# Designing a minibinder against an Acidobacteriota metalloprotease

The target is a metalloprotease from an Acidobacteriota bacterium, possibly a single domain of it.

Target sequence: MHIAFQRTGGFAGMRTGCEINTENLSPEEATQVAAWVDAANFFSLPEVSRSGGADQFQYKISIEKDGRKHTVETDERATPASLSPLVKWLMAAARRSASG

Starting binder: SYSYEDVSDEIFNKAEDIVLYVVEQLKKNKGMSVREAVEKLMRRARKSGTMESFLKSVSKRDLIIVLRYLARRSGLKSKKSKELIKILLEYKNN

Folding the sequences together gives this model.
Amino acid sequence: MHIAFQRTGGFAGMRTGCEINTENLSPEEATQVAAWVDAANFFSLPEVSRSGGADQFQYKISIEKDGRKHTVETDERATPASLSPLVKWLMAAARRSASG
Amino acid sequence: SYSYEDVSDEIFNKAEDIVLYVVEQLKKNKGMSVREAVEKLMRRARKSGTMESFLKSVSKRDLIIVLRYLARRSGLKSKKSKELIKILLEYKNN
């Protein structure tokens, strides 16, 4: 399973992101990520969900699994609660991959 | 005890956006001060007022804790980190 993640928006429009291949994760992490994708029902989420608030963070998540590809664009307030654990983990991953 | 891990994600993420911007500006613009970078960000966000609202609403405790952590993680030297915190507290208190 391949995941591309980007956060933009906010006060400054800074771009933060990562690309994850679950084959490169530990078995424990790969299982957790897959569980979050399933819990969110990710492949059934609307492609775009926006509340319209000023300077909200914008999230773009693309997942490719078993030949299926789905992309969700959401802002901070419109992010489904079921998707929040995955977004939080992806932000942590993006921070780890950023060089100082 | 209380640490950056106890601060809400909303506050952490907004403070991170500020720190990343300031660090980028200092890298791009040789000789730019921390104050100049913050002032540039405040001008960018002035139309919405959302950064001003954030600084007014966040507690001093939470702001200091997350800014210290984020500045260190981003490689900002201690002197510039202290200056950034001082300047943002000035905006918060005004």

All structures and binding effects described here are model predictions, not experimental findings.

## 1. N13L and R44W

Binder N13 hydrogen-bonds to target R7 and R95 and touches F57, while binder R44 bonds to the backbone of target A12. Predicted status of the pair: affinity greatly diminished versus the running best, here the starting design. The mutant cannot be placed reliably. Neither new side chain could reproduce the old hydrogen bonding, but either may be responsible.

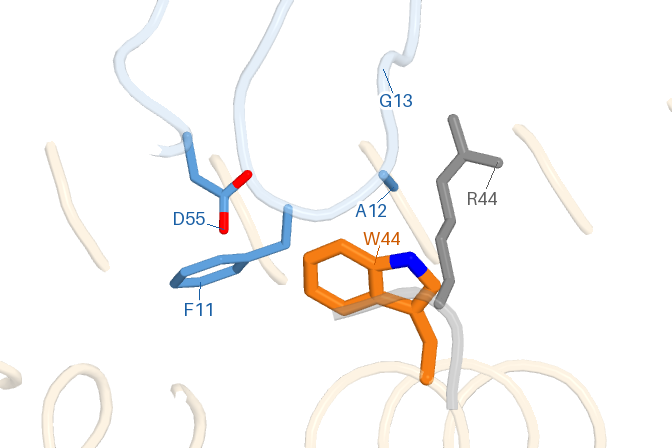
R44W overlaid on the earlier design's pose near target F11, A12, G13 and D55, with the old side chain gray, the new one orange and target residues blue. Only one of the repeated predictions is pictured each time, with dashes for its possible hydrogen bonds; the text goes by what most predictions agree on, which may be fewer bonds.

## 2. K14R and Y21G

Binder K14 touches target F11, and binder Y21 covers target A12 and M14. The predicted outcome is a large loss of affinity. R14 adds a salt bridge to target E76, a hydrogen bond to the D55 backbone and contact with F57. G21 only grazes the target, and binder L41 loses target F11, so lost packing may outweigh the additions here.

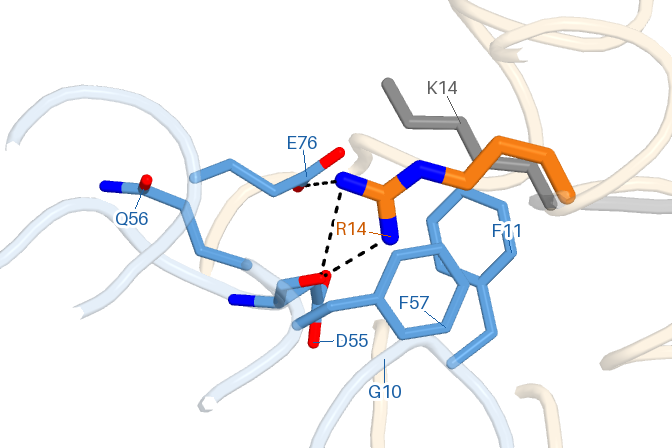
K14R with target F11, D55, F57 and E76.

## 3. E10D and Y21H

Binder E10 has no lasting contact, whereas Y21 rests on target A12 and M14. By the model's reckoning, this mutant is a much weaker binder than the running best. Its placement is uncertain, so contacts cannot explain the result.

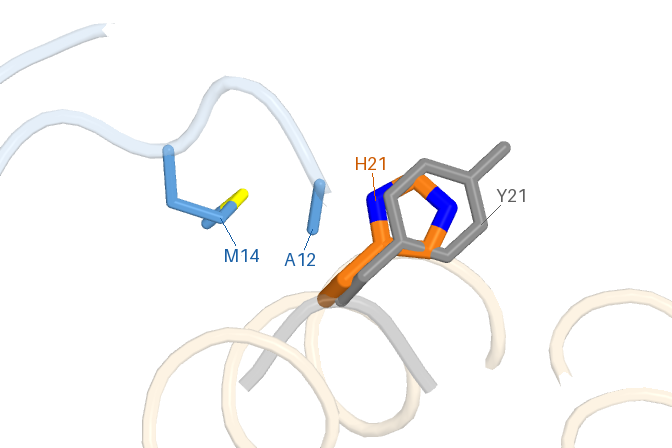
Y21H with target A12 and M14.

## 4. N13R and R73Q

Binder N13 bonds to target R7 and R95, and binder R73 to the R95 backbone. Bearing these changes, the binder is expected to bind far less strongly. R13 turns to target E76 and Y59, while Q73 merely brushes target S99. The new bonds apparently fail to replace those given up around R95.

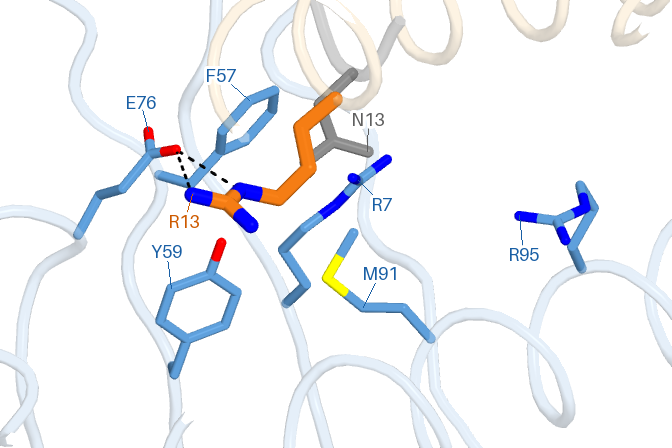
N13R with target R7, F57, Y59, E76 and R95.

## 5. Y21L and L41M

Both binder residues touch target A12, with Y21 also reaching M14 and L41 reaching F11. Modelled affinity is sharply diminished versus the running best. L21 shifts to target F11 and A12, M41 makes no steady contact, and binder E24 and R44 lose target M14 and A12, respectively. Staying hydrophobic is seemingly not enough to preserve the fit to this target loop.

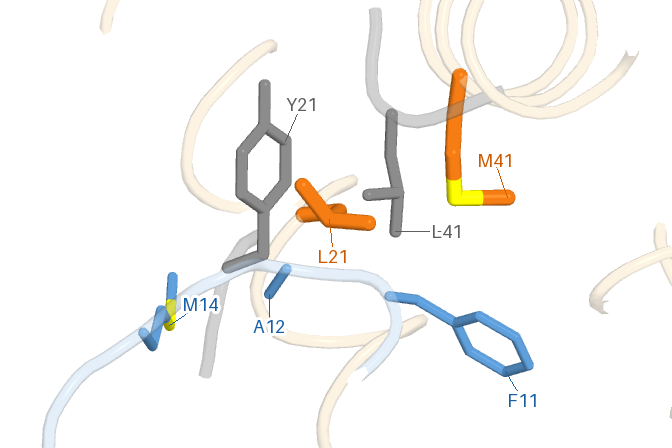
Y21L and L41M with target F11, A12 and M14.

## 6. E16D and L20T

Binder E16 forms salt bridges with target R7 and R95, and binder L20 lies against target M14. The prediction is a large loss of affinity. D16 retains only R95, probably because aspartate is too short to span both arginines. T20 still meets M14 but offers less nonpolar surface, which could also contribute.

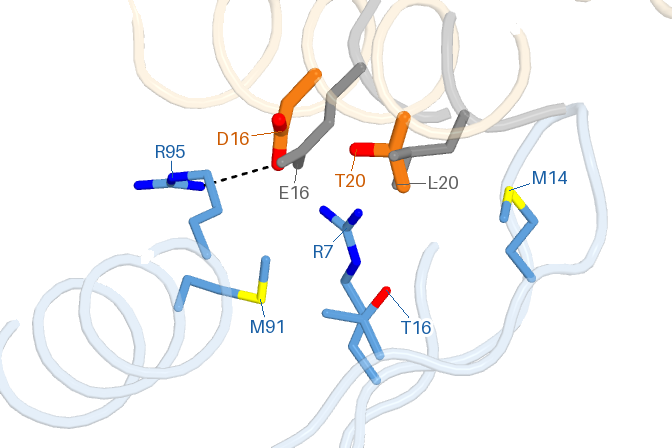
E16D and L20T with target R7, M14 and R95.

## 7. Y21E and R73N

Binder Y21 contacts target A12 and M14, and R73 bonds to the target R95 backbone. The model rates this mutant a much weaker binder than the running best. E21 keeps the same neighbours but brings a charge to a nonpolar patch, while the shorter N73 loses contact. Either could be costly.

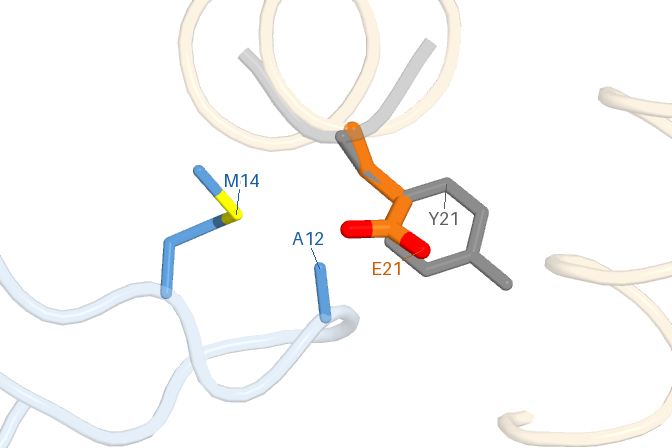
Y21E with target A12 and M14.

## 8. K14R and A45T

Binder K14 touches target F11, while A45 has no steady partner. With these changes, the binder is predicted to bind more strongly, and it becomes the running best. R14 again reaches target F57, E76 and the D55 backbone, as suits a broad, positively charged hydrogen-bond donor. T45 adds contact with target F11. Unlike mutant 2, this one keeps Y21 and gains T45, and either difference may matter.

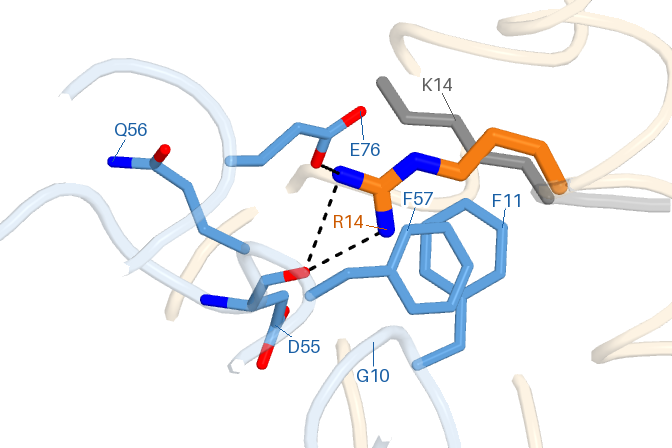
K14R with target F11, D55, F57 and E76.

## 9. E24Y and L70F

Binder E24 touches target M14, and L70 has no regular contact. Predicted status: affinity improved over the running best, so both changes carry forward. Y24 lies against M14, plausibly a better match for methionine than a carboxylate. F70 meets target R95, while binder R73 withdraws from a close like-charge approach to it. The credit cannot be divided.

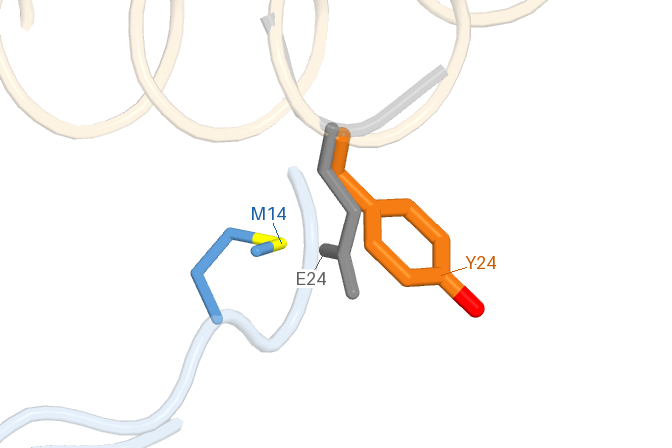
E24Y with target M14.

## 10. Y21G and S81A

Binder Y21 still covers target A12 and M14, while S81 has no steady contact. The predicted outcome is a gain of affinity, making this the running best. G21 hardly reaches the target and A81 stays clear. Binder R44 trades the target A12 backbone for that of G10, binder D17 gains packing with G10 and F11, and binder L41 and F70 lose F11 and R95, respectively.

Y21G also appeared in mutant 2. Perhaps T45 and Y24 now supply enough packing for the target loop to settle without the ring at 21, though A81 may also help.

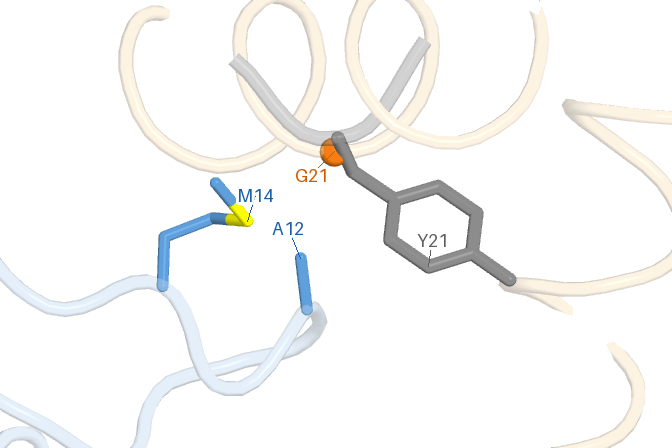
Y21G with target A12 and M14.

## 11. F12T and R14M

Binder F12 leans on target R95, and R14 engages target F11, D55, F57 and E76. By the model's reckoning, this mutant binds far more weakly than the running best. No trustworthy pose emerges. Methionine cannot make R14's polar bonds and threonine lacks F12's broad face, so both are suspects.

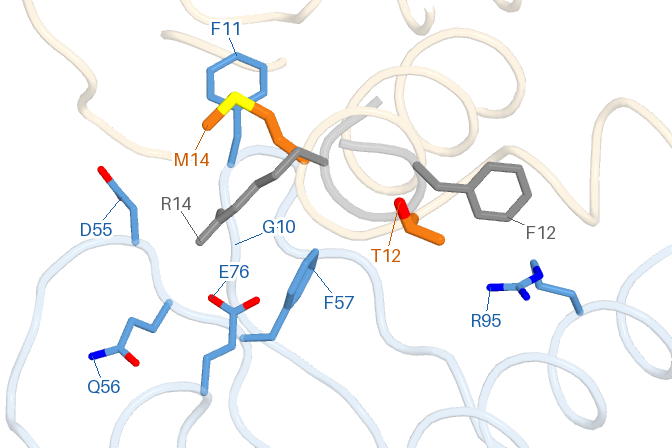
R14M and F12T with target F11, D55, F57, E76 and R95.

## 12. T45A and K92H

Binder T45 touches target F11, while K92 has no lasting partner. Bearing these changes, the binder is expected to bind much less strongly. A45 still reaches F11, but binder T50 loses it, and binder R44 loses its bonds to the target G10 and F11 backbone. Threonine's bulk may help seat this loop, although H92, which makes no contact, cannot be excluded.

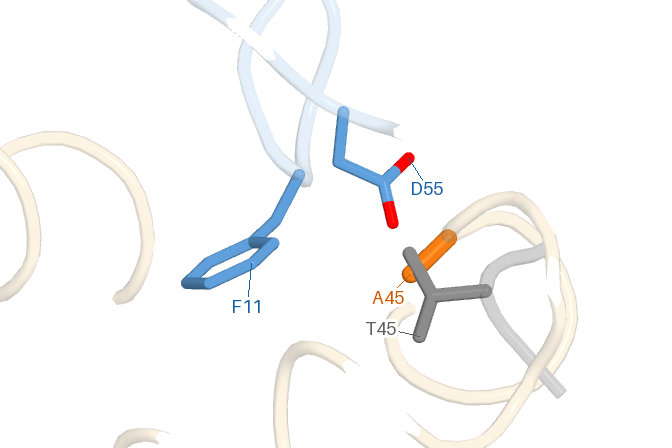
T45A with target F11 and D55.

## 13. N13D and K77S

Binder N13 now touches target F57 and bonds to R95, while K77 has no steady contact. Predicted affinity is roughly retained from the running best, and neither change is adopted. D13, similar in size to asparagine, keeps F57 and forms a salt bridge with R95. Binder R73 loses its bond to the R95 backbone, possibly offsetting any benefit.

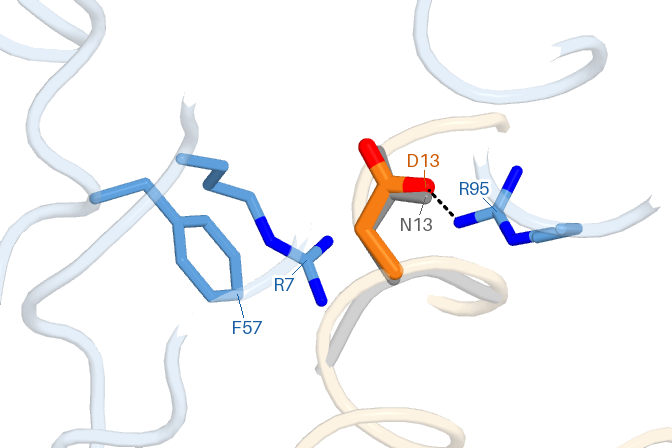
N13D with target R7, F57 and R95.

## 14. R44T and F54Y

Binder R44 bonds to the target G10 and F11 backbone and touches A12, while binder F54 rests against target F11. The computed outcome is a large loss of affinity. T44 only skims target D55, and binder Y54 and T50 both lose F11. Threonine is probably too short for arginine's role, and tyrosine's hydroxyl may suit the nonpolar pocket poorly.

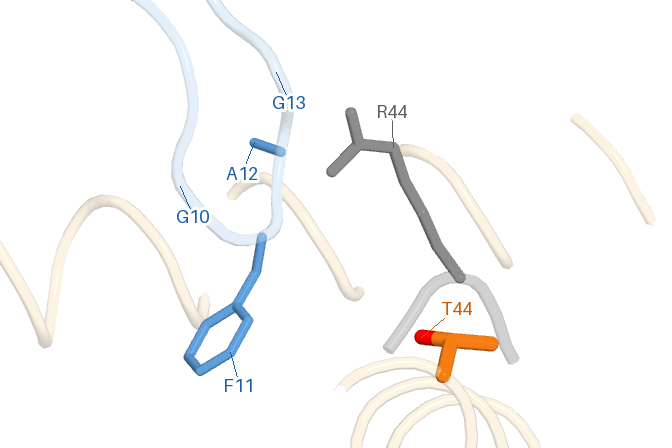
R44T with target G10, F11, A12 and G13.

## 15. Y24R and L41V

Binder Y24 contacts target M14, and binder L41 contacts target A12. The model makes this mutant a far weaker binder than the running best. Its position is unresolved, so a poor match between arginine and M14, or a gap left by valine, remains conjecture.

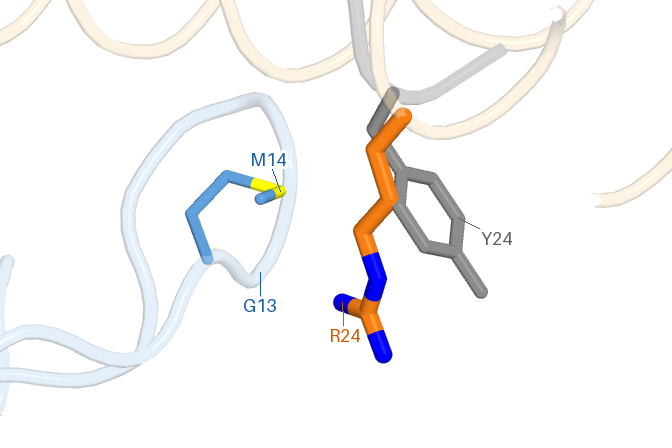
Y24R overlaid on the earlier design's pose near target G13 and M14.

## 16. L41K and R73L

Binder L41 touches target A12, and R73 bonds to the target R95 backbone. With these changes, the binder is predicted to bind far less strongly. No dependable pose is found. Lysine would bring charge to a nonpolar site, and leucine's side chain cannot hydrogen-bond.

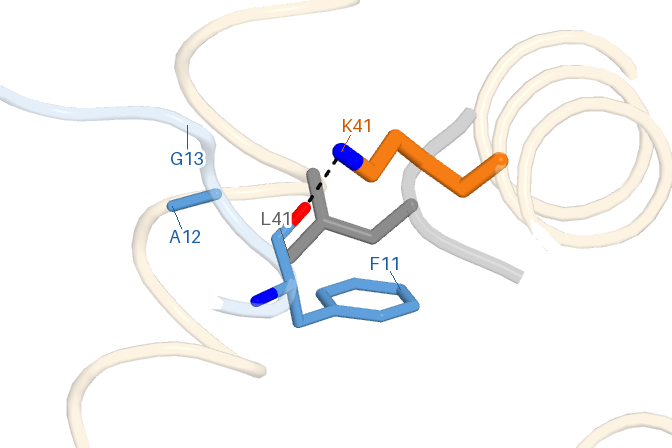
L41K with target F11, A12 and G13.

## The resulting design

Mutant 10 is the best overall, carrying K14R, Y21G, E24Y, A45T, L70F and S81A. Its interface is modelled with confidence, and it is predicted to bind far better than the start.

Final binder: SYSYEDVSDEIFNRAEDIVLGVVYQLKKNKGMSVREAVEKLMRRTRKSGTMESFLKSVSKRDLIIVLRYFARRSGLKSKKAKELIKILLEYKNN

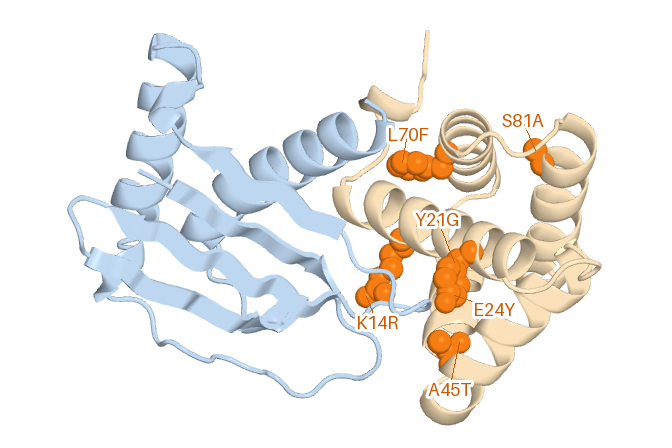
The final complex, with the target pale blue, the binder pale orange and side chains that differ from the start as orange spheres.

## What this target wants

The predictions favor enclosing target F11 with largely nonpolar surfaces from binder I18, T45, T50, M51 and F54. Binder D17 and R44 hydrogen-bond to that loop's backbone, L41 covers target A12, and L20 and Y24 meet target M14. Glycine at binder 21 is favored only in the later background.

Around this core, the predictions favor complementary polar groups: binder R14 for target E76 and the D55 backbone, S48 and T50 for D55, D9 for K88, and the long E16 for R7 and R95. Target R95 also takes the ring of binder F12, asparagine or aspartate at 13, and a backbone bond from R73.

They disfavor shortening binder E16, R44 or T45, replacing L41, removing the charge at 14, and placing bulky residues at 13. Because the changes came in pairs, these cautions are inferences about each position.